Designing a nanobody against a winged helix-turn-helix regulator

How can a binder cover oily side chains while accommodating the charges beside them? That is the problem posed by this site on a winged helix-turn-helix transcriptional regulator from Gammaproteobacteria, where helices and loops mix nonpolar and largely acidic surfaces. All structures and outcomes here are computed, not measured.

Target: MEINNIADNARQAANLLKLIGNEVRLMILCSLIENKLTVGQINERIDISQSALSQHLAKLRSDNLVECEKDGLSVYYHIANPVVIKIIHILQDEFCPSET

Starting nanobody: EVQLVESGGGVVQPGGSLRLSCAASGFKLRFYNLYWYRQAAGIERELIAAIIYFGPIEYVDSVKGRFTISRDNSENTMYLQMNSLRAEDTGLYYCATAPLSVDGSPPKYWGQGTLVTVSS

A model of the two together, with the target as the first chain:
């Protein structure tokens, strides 16, 4: 219930939009919309260097938009912010007309 | 195993219709750019239709208004509806997919092709 700090809430919302307003980070978040994935699985869907992908994932993680968890020897990423899930769905509906 | 398998090709008269299907296994079409290519005898394979993930559905001018690309995510299948077929549409039709990228990636997965013959 600490989302009611007025100035802090507006700043947090603005910072969220700035963070996801990057093409690669949007693609990462879109890839994670259905399932948690390893870095390798994300890299199968997004054609960039693995070092660039890891840098974007580190940024998303440091700002708490994604989290990682270990399952055996694998590290899985998932979207940690429910608002991000809602935003990605809106964007997919608007910009991906073959998906409903 | 990752596969794309085309079906629905055949022999049809000019003015006729065919619906091509492309079933994917081993990956989800939802997360890729999707393409149909065709290849007439002695000619390079040409892109004719595309569904771009964060972009429009695109067609080459020669098929625009006659062909429709679509996708069914629940069946993990893409389609090419071909209407008002002409002799020049004869060729081998391939589906293809590419990963998402900022600058565009060439197709990574290809089907084996399905033959369409338009003859009177």
């Amino acid at each position: 219930m600490e989302i009611n700090n007025i100035a802090d809430n507006a700043r947090q919302a603005a910072n969220l939009l700035k963070l996801i307003g990057n093409e690669v980070r949007l693609m990462i978040l879109c890839s994670l919309i259905e399932n948690k994935l390893t870095v390798g699985q994300i890299n199968e869907r997004i054609d960039i260097s693995q070092s660039a992908l890891s840098q974007h994932l580190a940024k998303l993680r440091s700002d708490n938009l994604v989290e990682c968890e270990k399952d055996g020897l694998s590290v899985y990423y998932h979207i940690a912010n429910p608002v991000v899930i809602k935003i990605i769905h809106i964007l997919q509906d608007e910009f991906c007309p073959s998906e409903t | 195993e990752v596969q794309l398998v085309e079906s629905g090709g055949g022999v049809v008269q000019p003015g006729g219709s065919l619906r091509l299907s492309c079933a994917a296994s081993g990956f989800k079409l939802r997360f890729y750019n999707l393409y149909w290519y065709r290849q007439a005898a002695g000619i390079e394979r040409e892109l004719i239709a595309a569904i771009i993930y964060f972009g429009p559905i695109e067609y080459v001018d020669s098929v625009k208004g006659r062909f429709t690309i679509s996708r069914d995510n629940s069946e993990n299948t893409m389609y090419l509806q071909m209407n008002s077929l002409r002799a020049e549409d004869t060729g081998l039709y391939y589906c293809a997919t590419a990963p998402l990228s900022v600058d565009g990636s060439p197709p990574k997965y290809w089907g084996q092709g399905t033959l369409v013959t338009v003859s009177s």

Numbering runs sequentially along each chain, not by an antibody scheme. Mutations are always in the binder, whose recognition loops are CDR1, CDR2 and CDR3. Each variant is made from, and compared with, the best design so far.

Should p.Phe31Arg with p.Tyr32Phe be avoided?

Result: Yes, predicted binding drops sharply. In CDR1, Phe31 lies against target Cys30, Ser31, Ile33, Glu34 and Arg45, and binder Tyr32 also meets that arginine. The variant cannot be placed reliably. A new positive charge beside target Arg45 may be unwelcome, but neither mutation is tested alone.

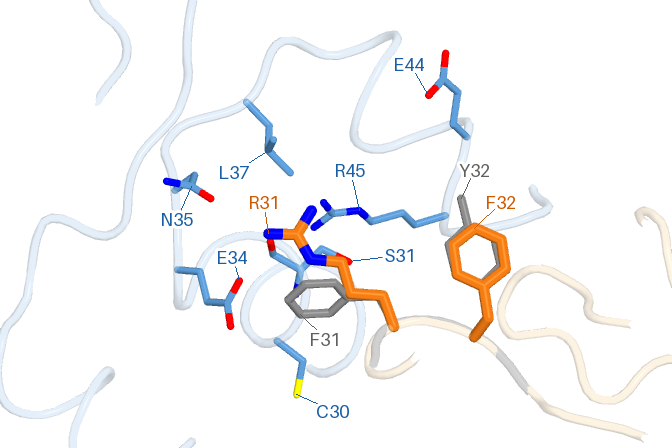
The p.Phe31Arg and p.Tyr32Phe variant is laid onto the earlier pose, with old side chains gray, new ones orange, and target residues including Glu34 and Arg45 blue. In every panel, a dashed line is a polar contact in that particular model; the description keeps to bonds found in a majority of the models.

Does p.Ile52Pro make this a better binder?

Result: No, it is predicted to be about the same. Neither residue at this CDR2 position holds a steady target contact. Binder Arg30 loses its hydrogen bond to target Gln92, and binder Phe54 its packing with target Phe95, at little apparent cost.

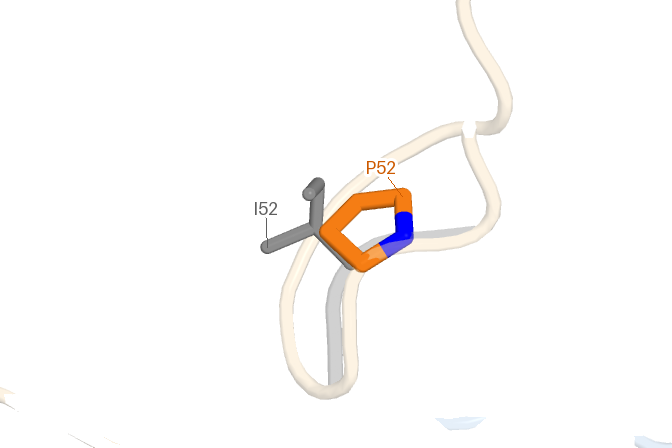
The p.Ile52Pro site is shown, with no target residue close enough to draw.

Is p.Leu100Met with p.Val102Pro bad news for binding?

Result: No, predicted binding rises, and both mutations are kept. In CDR3, Met100 preserves leucine's contact with target Met27 and its backbone hydrogen bonds to target Arg45 and Asp47. Binder position 102 trades target Glu23 for the nonpolar Val24, Met27 and Ile48. That looks like a better chemical match, though the credit belongs to the pair.

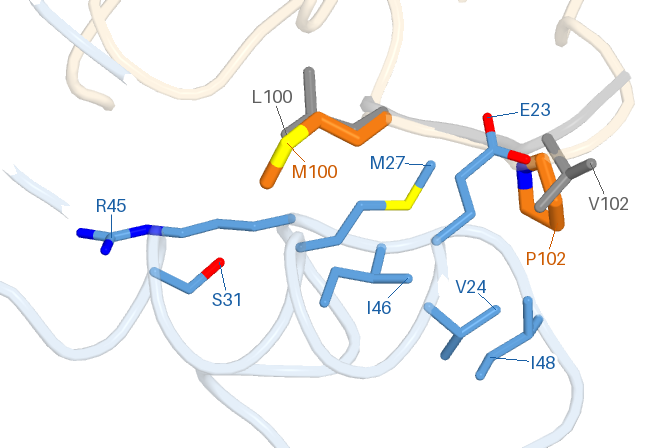
Mutations p.Leu100Met and p.Val102Pro appear with target Glu23, Val24, Met27 and Ile48.

True or false: p.Phe54Met with p.Met100Asn strengthens predicted binding?

Result: False; it gets far weaker, and no dependable complex emerges. Binder Phe54 had nestled among target Leu26, Cys30, Leu91, Phe95 and Cys96, while binder Met100 covered target Met27. Losing the ring, or offering a polar amide to a greasy neighbor, could be responsible.

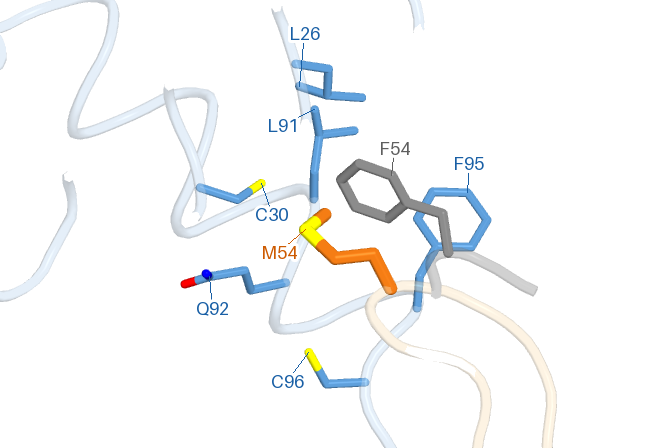
Mutation p.Phe54Met appears among target Leu26, Cys30, Leu91 and Phe95.

Might the variant with p.Pro99Glu and p.Ser105Phe bind more poorly?

Result: Yes, much poorer binding is expected. In CDR3, Pro99 rests on target Arg45, Ile46 and Asp47, and binder Ser105 hydrogen bonds to that aspartate. The variant's placement is uncertain, but adding an acid and removing a hydroxyl near an aspartate could both hurt.

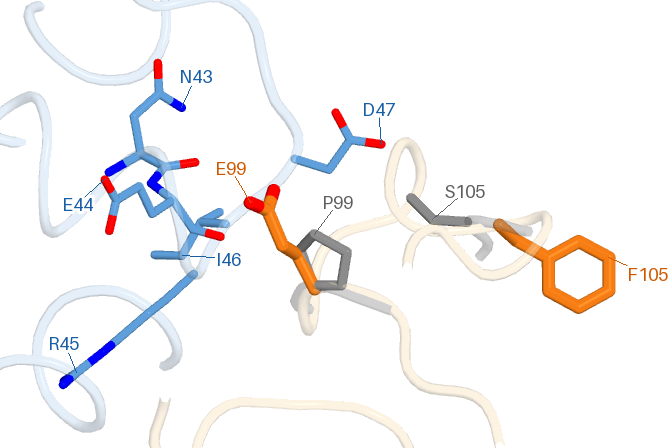
Mutations p.Pro99Glu and p.Ser105Phe are overlaid on the earlier pose beside target Arg45 and Asp47.

Should p.Gly55Lys with p.Ile57Thr be avoided?

Result: Yes, modelled binding drops. In CDR2, position 55 only grazes target Phe95 before and after, and position 57 has no steady partner. The contacts do not explain the loss.

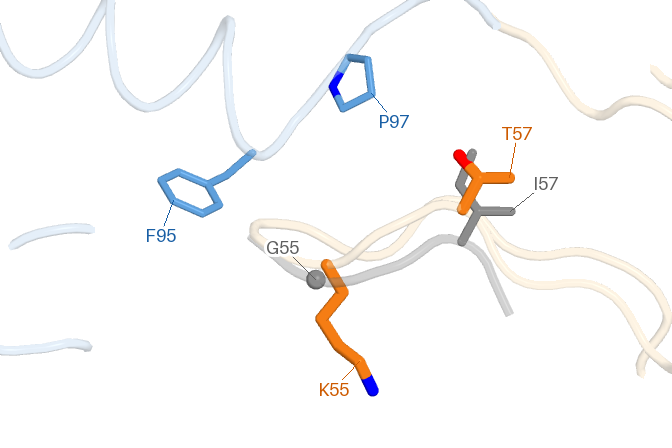
Mutations p.Gly55Lys and p.Ile57Thr appear with target Phe95 and Pro97.

Does p.Met100Thr make this a better binder?

Result: No, a far worse one is predicted. Threonine retains the contact with target Met27 and the backbone bonds, even adding a hydrogen bond to the backbone of target Arg45. However, binder Pro102 stops packing against target Val24 and Met27. A short, branched side chain may shift the loop, costing more than the new bond repays.

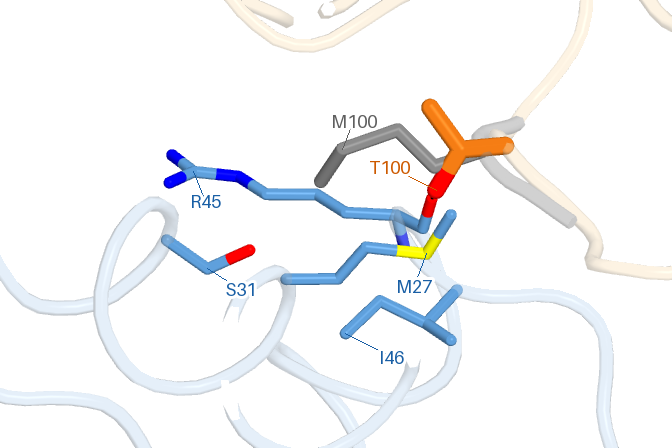
Mutation p.Met100Thr appears with target Met27, Ser31 and Arg45.

Is p.Ile51Arg with p.Met100Val bad news for binding?

Result: Yes, predicted binding suffers greatly, with no trustworthy placement. Binder Ile51 has no steady target contact, so arginine might disturb CDR2 itself. Valine, branched like threonine, may replace methionine poorly beside target Met27. The two effects cannot be separated.

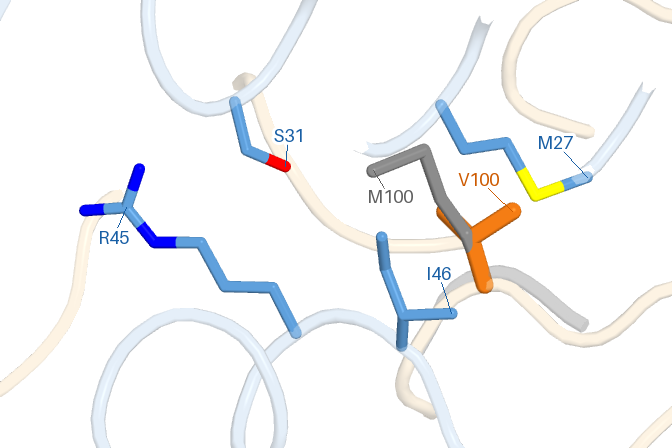
Mutation p.Met100Val appears with target Met27, Arg45 and Ile46.

True or false: p.Phe31Tyr with p.Pro102Val strengthens predicted binding?

Result: False; it is essentially unchanged, and neither mutation is kept. Binder Tyr31 retains most of the ring's contacts, losing target Ile33 but hydrogen bonding to target Glu34. Binder Val102 leaves the nonpolar patch for target Glu23, while binder Met100 gains target Arg45. Both mutations may be tolerated, or their effects may cancel.

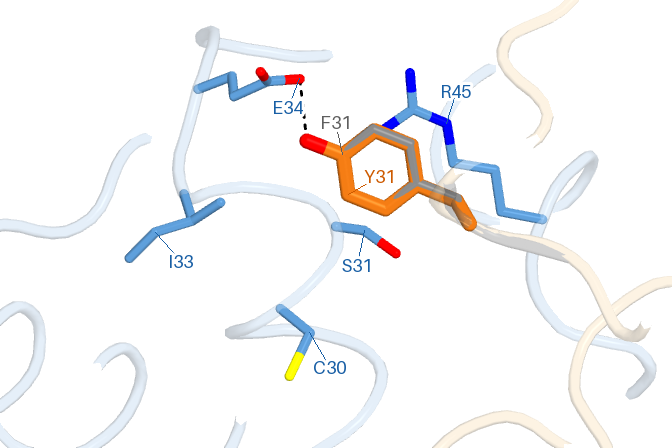
Mutation p.Phe31Tyr appears with target Ile33, Glu34 and Arg45.

Might the p.Pro102Ile variant bind more poorly?

Result: No, similar binding is expected. Isoleucine keeps target Val24 and exchanges target Met27 and Ile48 for Glu23. Proline stays, although its particular contacts appear dispensable.

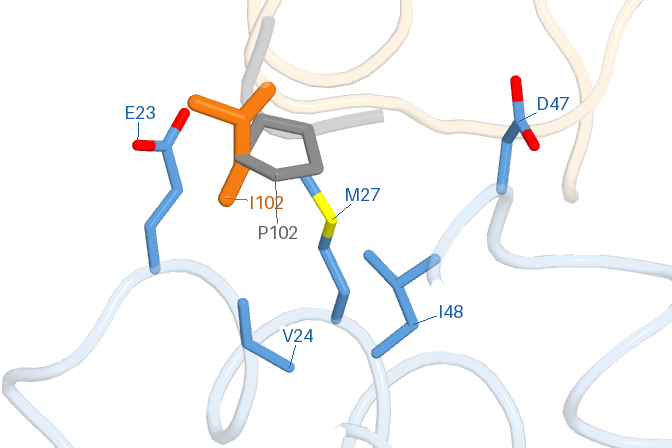
Mutation p.Pro102Ile appears with target Glu23, Val24, Met27 and Ile48.

Should p.Ile51Asp with p.Phe54Met be avoided?

Result: Yes, predicted binding falls steeply, leaving the complex uncertain. Flexible methionine may fill the space between target Leu26, Leu91 and Phe95 less well than a broad ring. Alternatively, a charge at binder position 51, previously without a steady target contact, may unsettle CDR2.

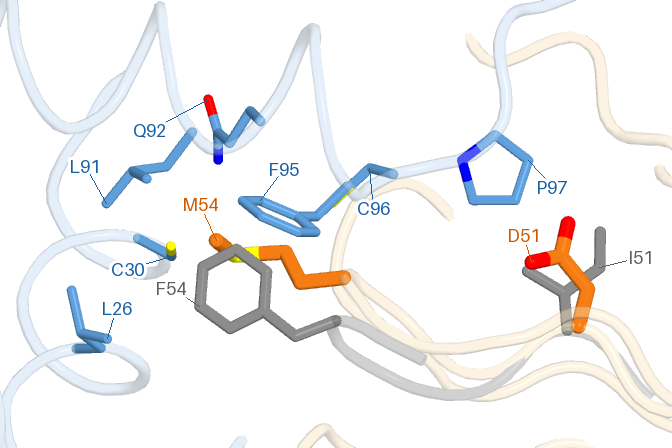
Mutations p.Ile51Asp and p.Phe54Met are overlaid on the earlier pose near target Leu26, Phe95 and Cys96.

Does p.Tyr53Val with p.Ser101Ile make this a better binder?

Result: No, a far worse one is predicted, with no reliable arrangement. Binder Tyr53 had leaned on target Cys30, while binder Ser101 only brushed target Met27 and Asp47. The lost ring or the new branching in CDR3 could be at fault.

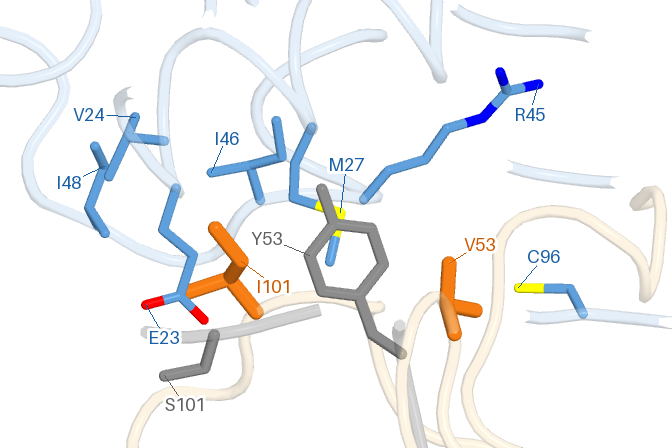
Mutations p.Tyr53Val and p.Ser101Ile appear with target Val24, Met27 and Cys96.

Is p.Pro99Glu alone bad news for binding?

Result: Yes, predicted binding suffers badly, even with binder Ser105 intact. Proline's seat on target Arg45, Ile46 and Asp47 gives way to an uncertain placement. Glutamate may be repelled by target Glu44 and Asp47, and losing proline's ring may loosen CDR3.

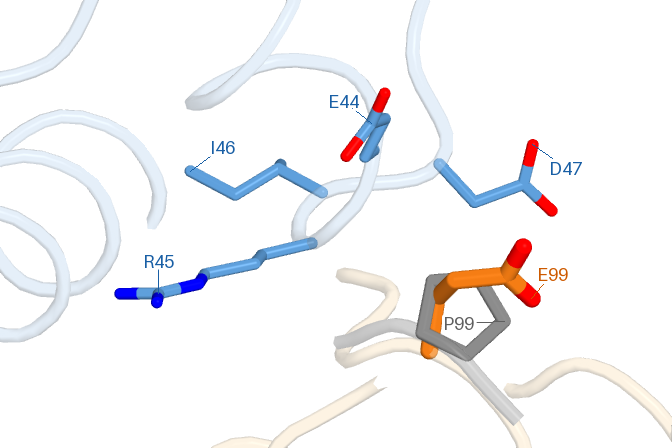
Mutation p.Pro99Glu appears beside target Glu44, Arg45, Ile46 and Asp47.

True or false: p.Ser101Trp strengthens predicted binding?

Result: True, it improves, and the mutation is kept. Where serine scarcely reached the target, tryptophan covers target Glu23, Val24, Met27 and Ile46, and its backbone hydrogen bonds to target Arg45 and Asp47. Elsewhere, binder Lys28 gains a hydrogen bond to target Asn35, and binder Phe54 reaches target Met27. Burying the broad indole ring plausibly outweighs the losses, which include binder Met100's backbone bond to target Asp47.

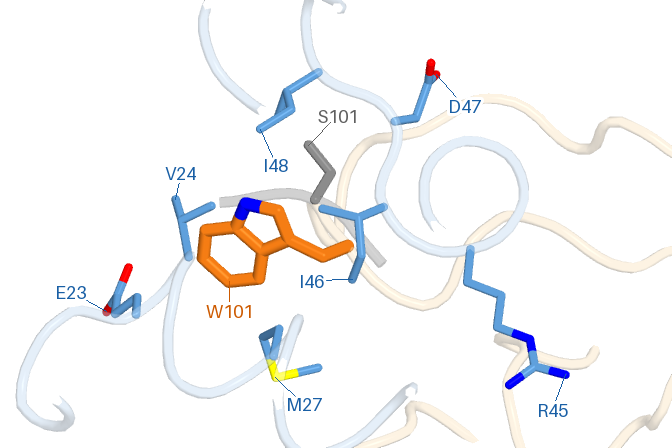
Mutation p.Ser101Trp appears with target Glu23, Val24, Met27 and Ile46.

Might the variant with p.Phe31His and p.Trp101Ser bind more poorly?

Result: Yes, much poorer binding is expected. Binder His31 hydrogen bonds to target Glu34 and Arg45 but no longer packs against target Ser31, Ile33 or Glu34. Serine gives up tryptophan's broad coverage. The new polar contacts seem unable to replace the combined loss of packing.

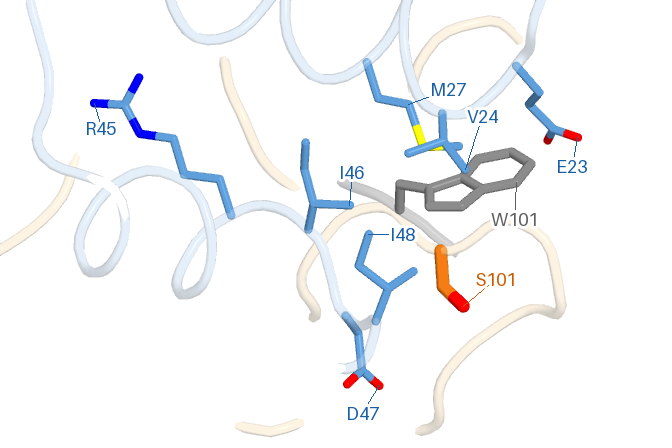
Mutation p.Trp101Ser appears with target Glu23, Val24 and Met27.

Should p.Gly55Tyr with p.Asp103Lys be avoided?

Result: No, the pair boosts predicted binding and is kept. Binder Tyr55 merely skims target Glu23, Phe95 and Pro97, where glycine skimmed Phe95, and binder position 103 has no steady partner either way. Contacts leave the gain unexplained, though swapping an acid for a base might suit this acidic site from a distance.

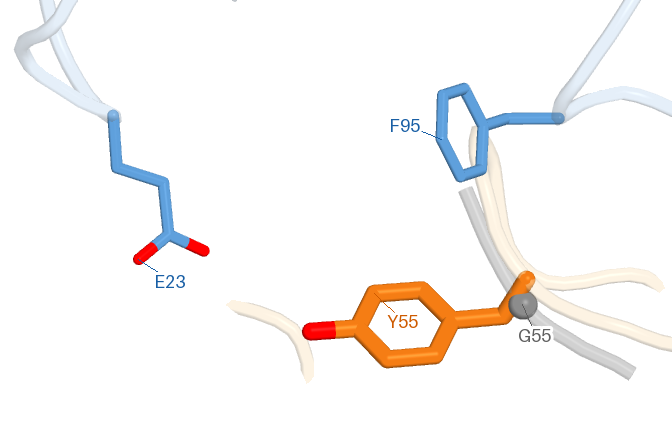
Mutation p.Gly55Tyr appears with target Glu23 and Phe95.

Does p.Tyr55Gly with p.Trp101Ser make this a better binder?

Result: No, a far worse one is predicted. Binder Trp101 now hydrogen bonds to target Glu23 and covers target Val24, Met27 and Ile48, all of which serine forfeits. Binder Tyr53 and Phe54 also lose target Met27. This suggests that tryptophan matters, although removing binder Tyr55 may contribute.

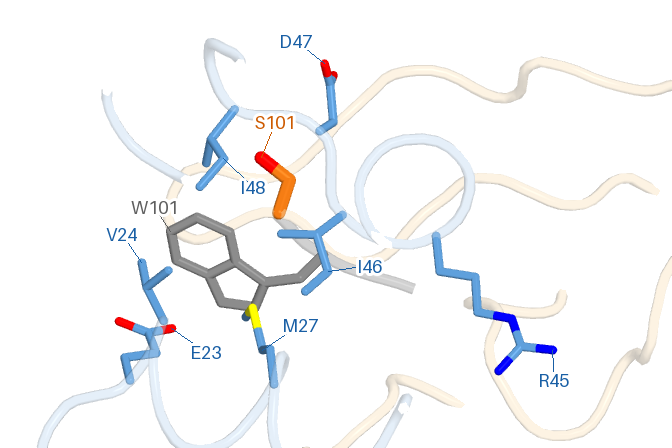
Mutation p.Trp101Ser appears with target Glu23, Met27 and Ile48.

Is p.Met100Leu with p.Trp101Ser bad news for binding?

Result: Yes, predicted binding suffers heavily. Binder position 100 trades packing with target Ser31 and Arg45 for Met27, and regains its backbone bond to target Asp47. Tryptophan's contacts vanish again, the likelier cause given its earlier benefit alone.

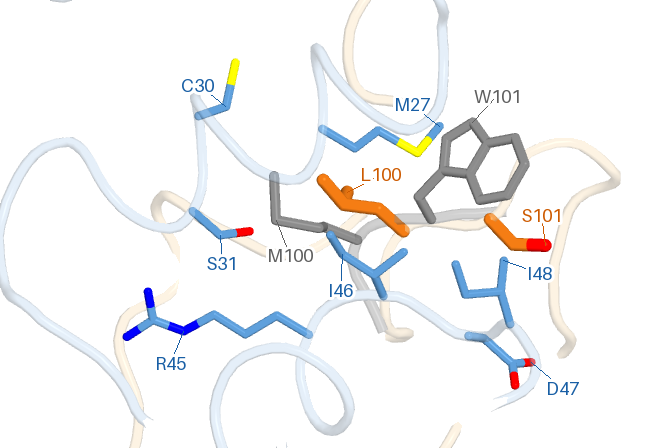
Mutations p.Met100Leu and p.Trp101Ser appear with target Met27, Arg45 and Asp47.

True or false: p.Phe31Lys with p.Phe54Val strengthens predicted binding?

Result: False; it becomes far weaker, with no dependable complex. Lysine replaces a ring beside target Ile33 and Arg45 with a positive charge, and valine is probably too small to span target Leu26, Cys30, Leu91 and Phe95. Either could explain the fall.

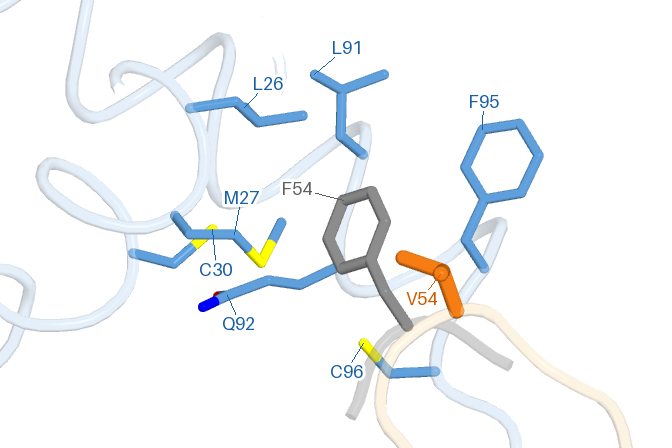
Mutation p.Phe54Val is overlaid on the earlier pose among target Leu26, Cys30, Leu91 and Phe95.

The best design overall carries p.Gly55Tyr, p.Leu100Met, p.Ser101Trp, p.Val102Pro and p.Asp103Lys. Its interface is confidently modelled, and it is predicted to bind far better than the start.

Final nanobody: EVQLVESGGGVVQPGGSLRLSCAASGFKLRFYNLYWYRQAAGIERELIAAIIYFYPIEYVDSVKGRFTISRDNSENTMYLQMNSLRAEDTGLYYCATAPMWPKGSPPKYWGQGTLVTVSS

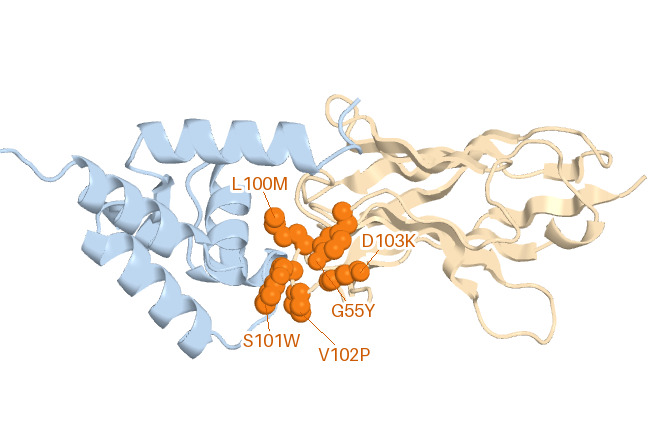
The final complex shows the target in pale blue and the binder in pale orange, with side chains that differ from the start as orange spheres.

The predictions favor a CDR3 that pairs its backbone with target Arg45 and Asp47 while covering target Val24, Met27 and Ile48. On the binder, that means proline at 99, a long nonpolar side chain at 100 and tryptophan at 101, with either proline or isoleucine at 102. Binder Tyr55 and Lys103 are favored as a pair, for uncertain reasons.

The favored designs also keep phenylalanine or tyrosine at binder position 31, and binder Tyr53 and Phe54 against the patch around target Cys30 and Cys96, though these rings are only changed alongside other mutations. Binder Lys28 and Arg30, never varied, form salt bridges with target Glu34. The predictions argue against an acid at binder position 99, a short branched residue at 100, and probably a positive charge at 31 or any trade of broad packing for an extra hydrogen bond.